# Mutating an antibody Fv against a Brevundimonas DUF6894 protein

A phenylalanine on a strand, with aliphatic neighbours and many acidic residues nearby, marked the site on the target, a DUF6894 family protein from Brevundimonas.

Target sequence: MPRYFFRLRDGEVIRDEDGEDLADNDAACAVALEVFTETIPSRRETLMGGGDYEVMVTNADNGQVYSVTAQGRRF

Starting Fv: VH: EVQLVQSGAEVKKPGESLKISCQAFGYTFSLYKLEWIRQMPGQGLEWIGLIFAIYGNINYNENFKGQATLSADKSSSTAYLQWSSLKASDTAMYFCARIDGFIDDGVINIYWGQGTMVTVSS VL: DVVMTQTPLSLPVTPGEPASISCTSGQSLVDSNGNTYLHWYLQKPGQSPKLLIYKVSNRASGVPDRFSGSGSGTDFTLKISRVEAEDVGVYFCSQKGRNSQTFGQGTKLEIK

Computed backbone of the complex, before any changes:
Amino acid sequence: MPRYFFRLRDGEVIRDEDGEDLADNDAACAVALEVFTETIPSRRETLMGGGDYEVMVTNADNGQVYSVTAQGRRF
Amino acid sequence: EVQLVQSGAEVKKPGESLKISCQAFGYTFSLYKLEWIRQMPGQGLEWIGLIFAIYGNINYNENFKGQATLSADKSSSTAYLQWSSLKASDTAMYFCARIDGFIDDGVINIYWGQGTMVTVSS
Amino acid sequence: DVVMTQTPLSLPVTPGEPASISCTSGQSLVDSNGNTYLHWYLQKPGQSPKLLIYKVSNRASGVPDRFSGSGSGTDFTLKISRVEAEDVGVYFCSQKGRNSQTFGQGTKLEIK
């Protein structure tokens, strides 16, 4: 199975340095969306303050596979 | 605060099966590895295996393959340990523990459940 | 399986004096990323184990600074600079691999 690496960015960067073996790119994208959904509540202050939050996936060759982002905007 | 609450003590006969639970509170269940460890009376600790629910990964100690089965229910934030065909030598305190998983802020915290005493006797 | 050996297995100590526990492995614990997942736990009487030291030398949250860990490769040490009555219990070292974990036999610390 290919190895994938996940990064969470909220001003700081948090990584899963071990990575995980997943079936394919579609599986990795699904995991990224699940991580994103599960972690949004803890990013409330960042998003309310107009900051960005991103979950990004790379493969074992550092190739970008998927990215999902959120930004809160105040008017 | 992180808390793991395990099911109550069990008394079993040899040959019976076991299913014990570990319910997680205070964190996002699927984003952390949860492992099972047992401690036989007056003895050290044996690692049984772990489950990482977000990936659907399960890893077993080779010594317990075919006997132990790990599972998890994300909707109830509950992990299960099943044990087939118990022997008297399986008498132990069974612990679940949350260890580091996908999300890591650089500080490792490991939280243990209170333990489930399982007694196997004729 | 990586064998973890602790010495001593029994450690009677006078309050206020230092204590030292050794943990050795049958093979190097440095992983392919350069990390060493060697941890120390304290199991007080009637309780679950609690993390004291992670990755050789880092104190877990709430652990007093009288506890320190050191070592590398195959040889590791837990030190208590001044033993207090609350430190009584069994100390375990562990190593964690990617898909495995093994524990030392435990060291029972007692007040003499």

All structures and binding effects here came from computation, and none from measurement. Numbering runs sequentially along each chain, not by an antibody scheme. Binder residues are labelled heavy-chain or light-chain; unlabelled residues belong to the target. Each variant was built on the incumbent, the best design so far.

## Variant 1

Heavy-chain I54R and F102W were combined with light-chain R98Y. The isoleucine had rested against target Glu34 and Val35, and the phenylalanine against Phe6, Leu8, Asp16 and Val35. The arginine had hydrogen-bonded to the backbone of Asp18 and Gly19.

This was a far poorer predicted binder, and the starting design stayed. No reliable pose emerged, so contacts could not explain the loss.

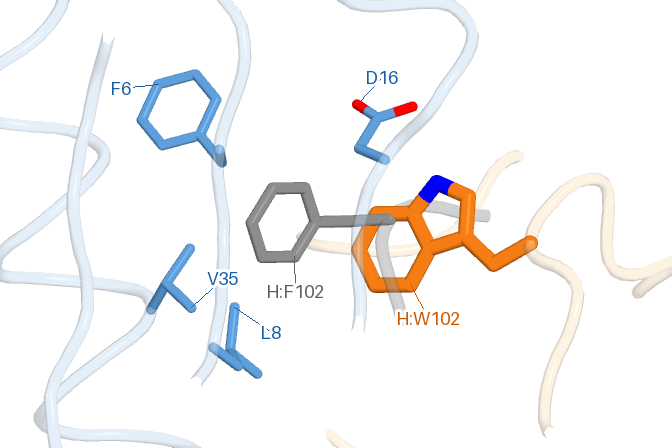
Heavy-chain F102W laid onto the earlier pose (old side chain gray, new orange), with target Phe6, Leu8, Asp16 and Val35 in blue. Here and below, any dashes link polar atoms that lie close in one sampled model; only those that persist from model to model count as bonds in the text.

## Variant 2

Heavy-chain T28I changed a residue lying against target Glu38, and heavy-chain G101S one without a steady contact.

The pair gave a better predicted binder and became the incumbent. The isoleucine kept Glu38, the serine found no steady partner, and heavy-chain Asp105 gained Ile14. Replacing glycine may have stiffened CDR-H3, but neither mutation was isolated.

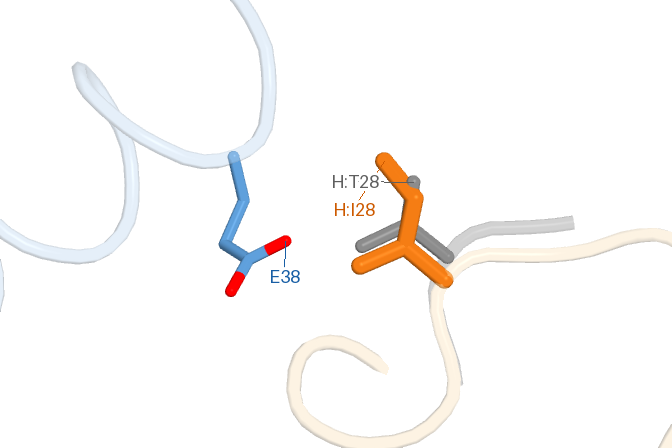
Heavy-chain T28I beside target Glu38.

## Variant 3

Heavy-chain F102N replaced the ring touching target Phe6, Leu8 and Asp16, while light-chain Y37I replaced a hydrogen-bond partner of Asp18.

A poorer predicted binder resulted and was dropped. The pose shifted, the asparagine only grazed Glu17, and the isoleucine made no lasting contact. Losing nonpolar cover, the hydrogen bond or both probably mattered.

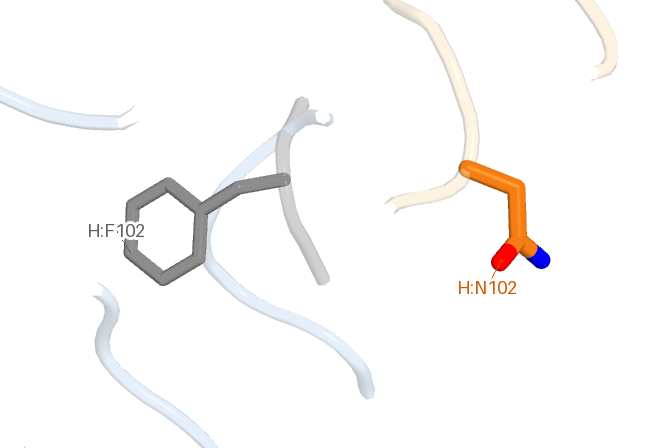
Heavy-chain F102N, with the old binder laid onto the new pose and no target residue near enough to draw.

## Variant 4

Heavy-chain Y55F came with light-chain S32R. The tyrosine had hydrogen-bonded to target Glu20 and touched Leu22 and Val31; the serine had no regular partner.

The variant was a comparable predicted binder, so the incumbent stood. In a shifted pose, the phenylalanine met Phe6, Glu20, Leu22 and Val31, while the arginine approached Arg3. Repulsion there, or heavy-chain Phe102 leaving Phe6 and Leu8, may have offset the new packing.

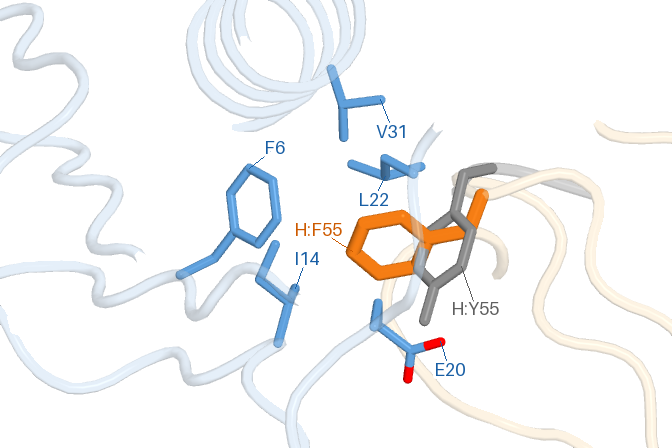
Heavy-chain Y55F near target Phe6, Glu20, Leu22 and Val31, with the old binder laid onto the new pose.

## Variant 5

Heavy-chain N57R altered a residue with no steady contact, and light-chain D31R an aspartate close to target Asp18.

This far better predicted binder became the incumbent. Heavy-chain Arg57 formed a salt bridge with Glu20, whereas light-chain Arg31 only brushed Asp18. Adding an attraction while removing a repulsion probably suited this acidic loop, though their shares were unknown.

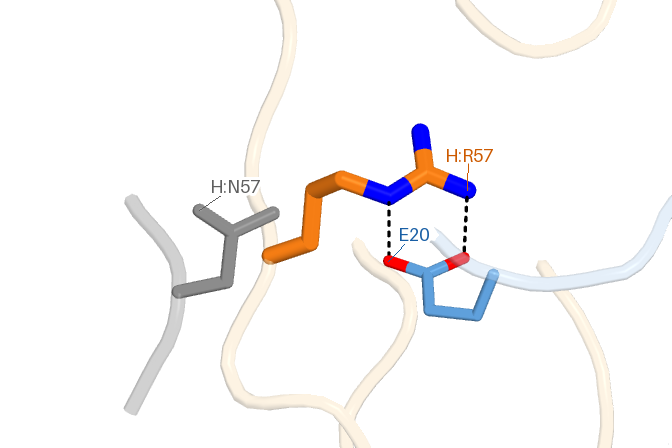
Heavy-chain N57R beside target Glu20.

## Variant 6

Heavy-chain Y55L and I103K joined light-chain R98K. The tyrosine had contacted target Phe6, Asp16, Glu20 and Val31. The isoleucine had paired backbones with Arg15 and touched Glu17, and the arginine's contacts included salt bridges to Glu20 and Asp21.

The result, a poorer predicted binder, was set aside. The leucine kept only Glu20 and Val31, heavy-chain Lys103 merely skimmed Val13, and light-chain Lys98 bridged to Asp21 but not Glu20. The lost backbone pairing and salt bridge were plausible causes.

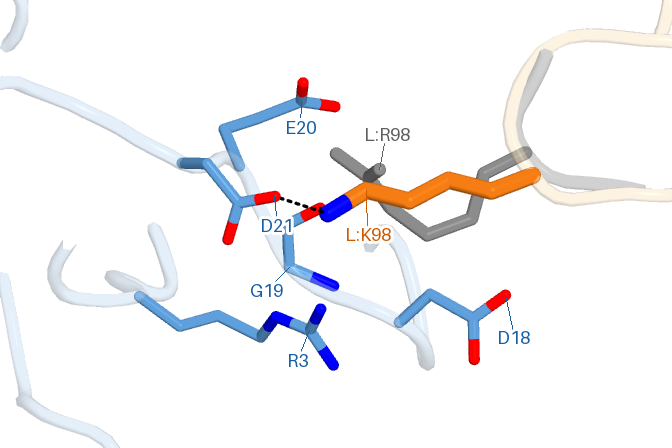
Light-chain R98K among target Arg3, Asp18, Gly19, Glu20 and Asp21.

## Variant 7

Heavy-chain I103T and D104K changed neighbours in CDR-H3. The isoleucine had bonded to the backbone of target Arg15 and leaned on Glu17; the aspartate had sat near Glu12.

Together they made a better predicted binder and were carried forward. The threonine preserved the backbone pairing and hydrogen-bonded to Glu17, while the lysine formed a salt bridge with Glu12. Both apparently gave a carboxylate a more suitable partner.

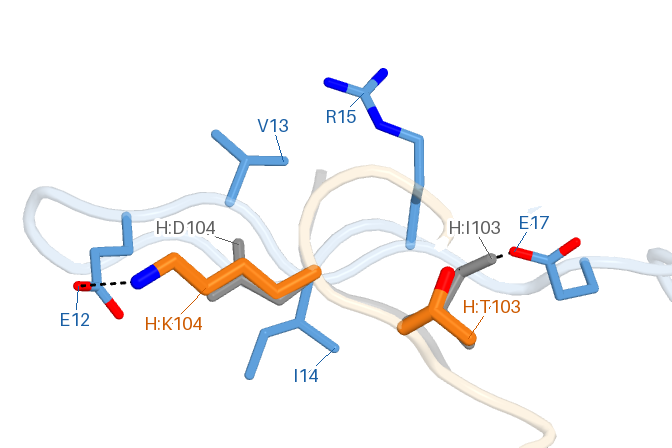
Heavy-chain I103T and D104K along target Glu12, Val13, Ile14, Arg15 and Glu17.

## Variant 8

Heavy-chain Y55F was paired with light-chain R31H. The tyrosine had lain against target Phe6, Glu20 and Val31, and the arginine had by now formed a salt bridge with Asp18.

Neither a better nor a poorer predicted binder, it was not kept. The phenylalanine held the same neighbours and the histidine hydrogen-bonded to Asp18, so each probably did much of its predecessor's job.

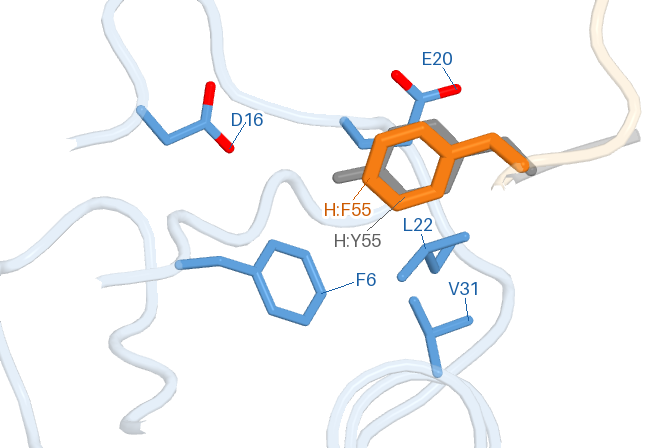
Heavy-chain Y55F with target Phe6, Asp16, Glu20, Leu22 and Val31.

## Variant 9

Heavy-chain L31S replaced a leucine touching target Val35, and heavy-chain S101Q a serine whose backbone bonded to that of Glu17.

The incumbent remained, as this was a poorer predicted binder. The glutamine retained the backbone bond, while the new serine left Val35 and hydrogen-bonded to Glu38. A polar bond may have been inadequate compensation for uncovering the valine, although the glutamine's bulk could also have contributed.

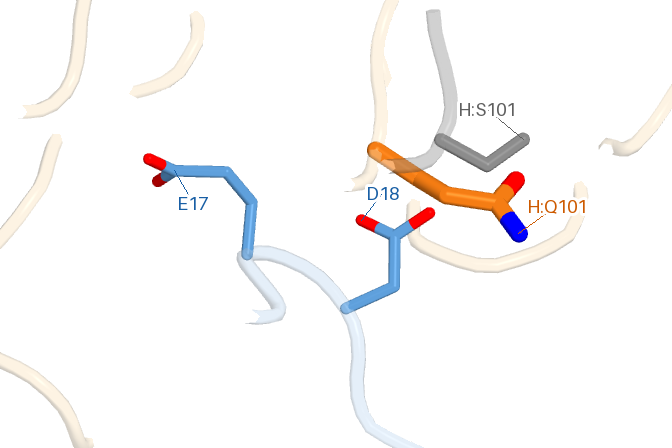
Heavy-chain S101Q beside target Glu17 and Asp18.

## Variant 10

Heavy-chain S30G and K104P replaced, respectively, a hydrogen-bond partner of target Glu38 and a salt-bridge partner of Glu12.

They yielded a poorer predicted binder and were discarded. Both interactions vanished, the proline scarcely reached Val13, and heavy-chain Thr103 lost Glu17. Proline's constrained backbone may also have disturbed the loop.

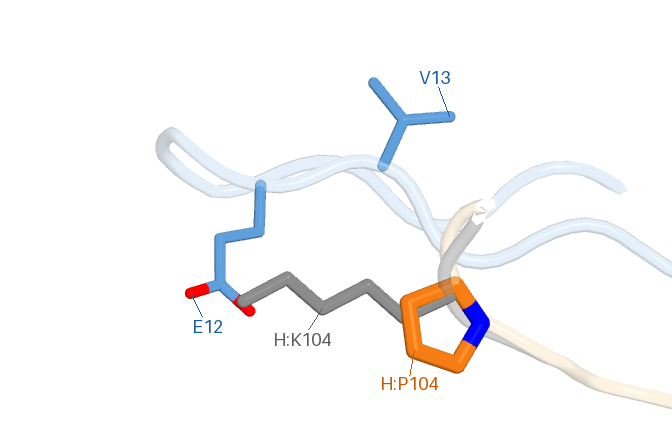
Heavy-chain K104P near target Glu12 and Val13.

## Variant 11

Heavy-chain S30Q and D100E lengthened a serine bonded to target Glu38 and an aspartate in faint contact with Glu17.

The variant was a poorer predicted binder and went no further. The glutamine still bonded to Glu38, the glutamate had no steady partner, and heavy-chain Tyr55 exchanged Phe6 for Leu22. These small changes did not clearly explain the decline.

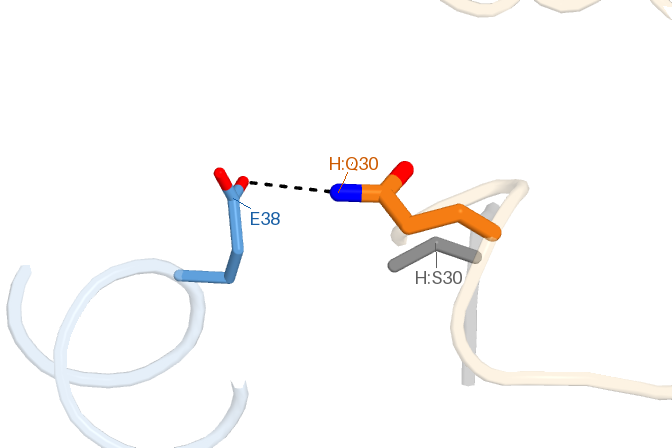
Heavy-chain S30Q beside target Glu38.

## Variant 12

Heavy-chain I54V, Y55T and F102Y came together. The isoleucine had touched target Glu34 and Val35; the tyrosine Phe6, Glu20 and Val31; and the phenylalanine Phe6, Leu8 and Ile14 through Asp16.

As a predicted binder it was about level with the incumbent, which stayed. The valine kept Glu34, the threonine kept Glu20 and Val31, and the new tyrosine lost only Arg15. Enough packing seemingly survived, with an aromatic ring still over the strands.

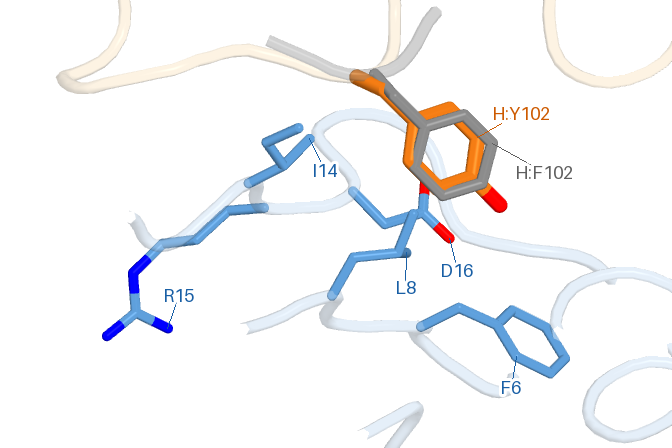
Heavy-chain F102Y among target Phe6, Leu8, Ile14, Arg15 and Asp16.

## Variant 13

Among heavy-chain Y32H, Y55F and I99V, only Y55F changed a residue in steady contact, with target Phe6, Glu20 and Val31.

The combination was a better predicted binder and took over as incumbent. The phenylalanine kept those neighbours, the other mutated residues still lacked steady contacts, and heavy-chain Ile108 reached Glu17. Since earlier variants with Y55F had brought no gain, an indirect effect on loop shape was plausible but unproven.

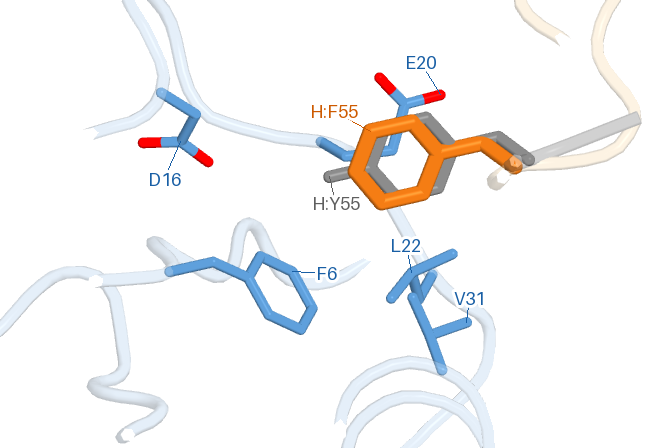
Heavy-chain Y55F amid target Phe6, Asp16, Glu20, Leu22 and Val31.

## Variant 14

Heavy-chain D100W replaced an aspartate grazing target Glu17, and light-chain N33D an asparagine hydrogen-bonded to that residue's backbone.

A far poorer predicted binder emerged and was rejected. The new aspartate put negative charge beside Glu17, the tryptophan made no steady contact, and heavy-chain Ile108 lost Glu17. Trading a hydrogen-bond donor for a repelling charge probably hurt, and the bulky tryptophan may have too.

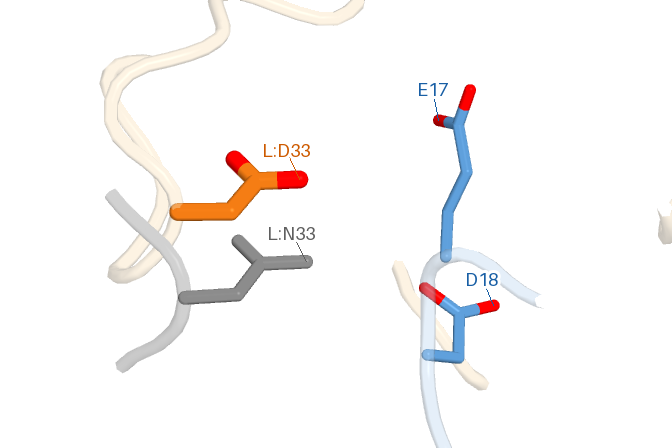
Light-chain N33D near target Glu17 and Asp18.

## Variant 15

Heavy-chain I28V shortened a side chain touching target Glu38 and Thr39, while heavy-chain F55L replaced the ring against Phe6, Glu20 and Val31.

It was a similar predicted binder, leaving the incumbent in place. The valine lost Thr39 and the leucine lost Phe6. New contacts from heavy-chain Lys33 and Phe52 to Glu20 may have compensated.

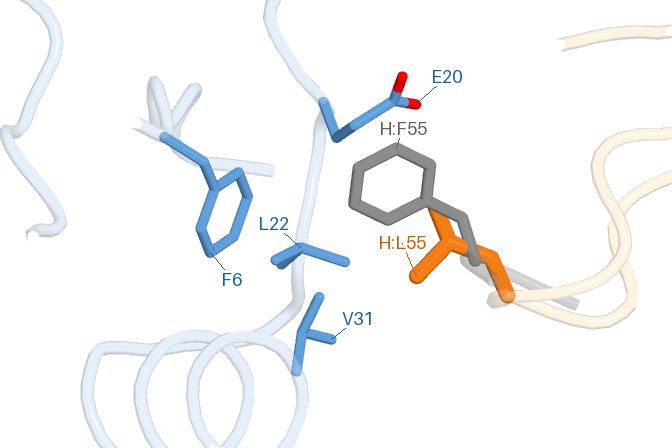
Heavy-chain F55L with target Phe6, Glu20, Leu22 and Val31.

## Variant 16

Heavy-chain I54G accompanied light-chain Y37L. The isoleucine had covered target Glu34 and Val35, and the tyrosine had hydrogen-bonded to both backbone and side chain of Glu17.

This proved a poorer predicted binder and was not retained. The glycine hardly reached Val31, and the leucine had no steady partner. Lost helix packing or lost bonds to Glu17 could each have been responsible.

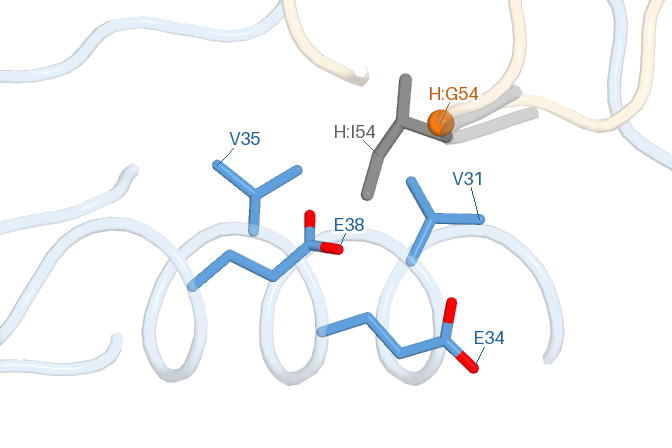
Heavy-chain I54G facing target Val31, Glu34, Val35 and Glu38.

## Variant 17

Heavy-chain I54R, R57L and S101D changed, in order, residues that touched target Glu34 and Val35, formed a salt bridge with Glu20, and paired backbones with Glu17.

The incumbent held against a far poorer predicted binder. Without a trustworthy pose, new contacts could not be read. Removing the Glu20 partner and adding an acid near Glu17 were possible causes, as was I54R, shared with variant 1.

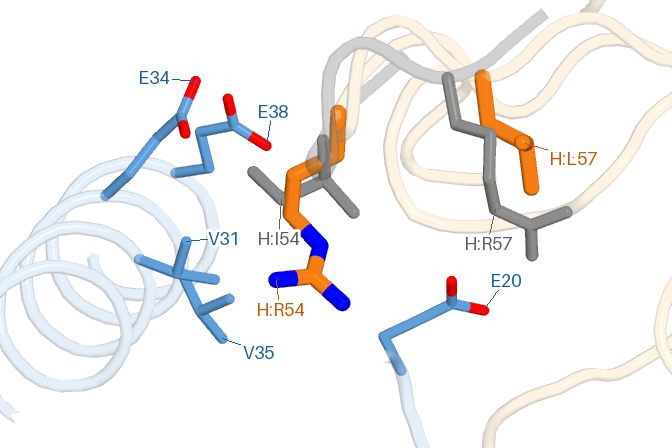
Heavy-chain I54R and R57L with target Glu20, Val31, Glu34, Val35 and Glu38.

## Variant 18

Heavy-chain F55S replaced the ring lying on target Phe6, Glu20 and Val31, and heavy-chain G106E a glycine just brushing Glu17.

The variant was a far poorer predicted binder and was dropped. The serine hydrogen-bonded to Glu20 but lost Phe6 and Val31, and the glutamate found no steady partner. Uncovering Val31, adding an acid near Glu17 or losing glycine's flexibility might each have contributed.

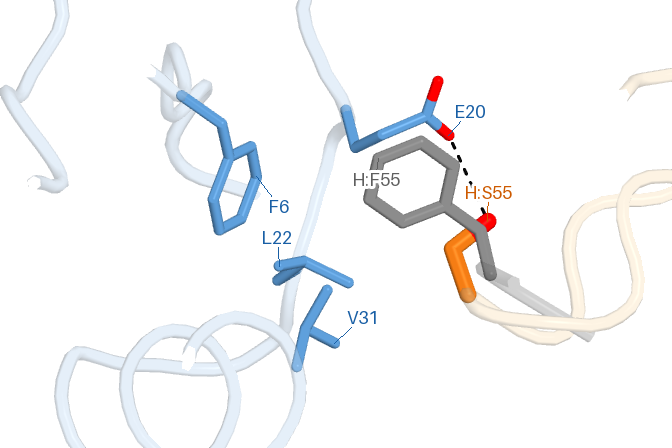
Heavy-chain F55S with target Phe6, Glu20, Leu22 and Val31.

## The final design and what the predictions favored

Variant 13 was the best overall, a far better predicted binder than the start, with a confidently modelled interface. It carried heavy-chain T28I, Y32H, Y55F, N57R, I99V, G101S, I103T and D104K, plus light-chain D31R.

Final Fv: VH: EVQLVQSGAEVKKPGESLKISCQAFGYIFSLHKLEWIRQMPGQGLEWIGLIFAIFGRINYNENFKGQATLSADKSSSTAYLQWSSLKASDTAMYFCARVDSFTKDGVINIYWGQGTMVTVSS VL: DVVMTQTPLSLPVTPGEPASISCTSGQSLVRSNGNTYLHWYLQKPGQSPKLLIYKVSNRASGVPDRFSGSGSGTDFTLKISRVEAEDVGVYFCSQKGRNSQTFGQGTKLEIK

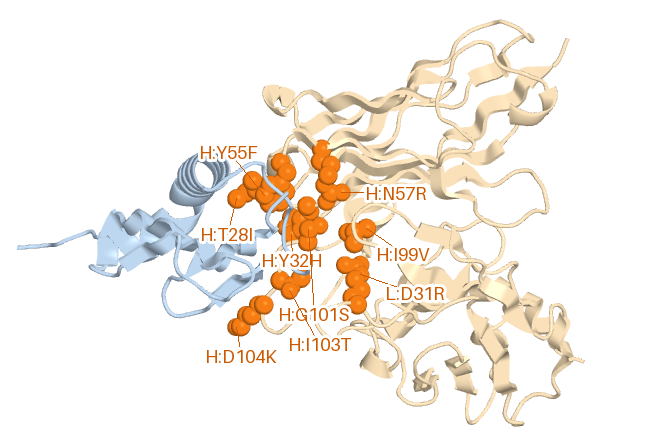
The whole final complex, target pale blue and binder pale orange, with side chains that differ from the start as orange spheres.

The predictions favored positive charges facing the target's acids: heavy-chain Arg57 at Glu20, heavy-chain Lys104 at Glu12, light-chain Arg31 at Asp18, and light-chain Arg98 at Glu20 and Asp21. Heavy-chain Lys33 and Lys74 and light-chain Lys55 also formed salt bridges but were never varied. Hydrogen-bond donors suited Glu17 (heavy-chain Thr103, light-chain Asn33 and Tyr37) and Glu38 (heavy-chain Ser30), while heavy-chain positions 101 and 103 paired with the target's backbone.

For the nonpolar patch, they favored an aromatic ring at heavy-chain 102 over Phe6 and Leu8, and aliphatic side chains at heavy-chain 28, 31 and 54 along the helix. Heavy-chain 55 accepted tyrosine, phenylalanine, leucine or threonine, all of which reached Val31.

They disfavored new acids near Glu17, arginine or glycine at heavy-chain 54, proline at heavy-chain 104, and small polar residues that left the patch uncovered. Because mutations always came in combination, these single-position preferences remained inferences.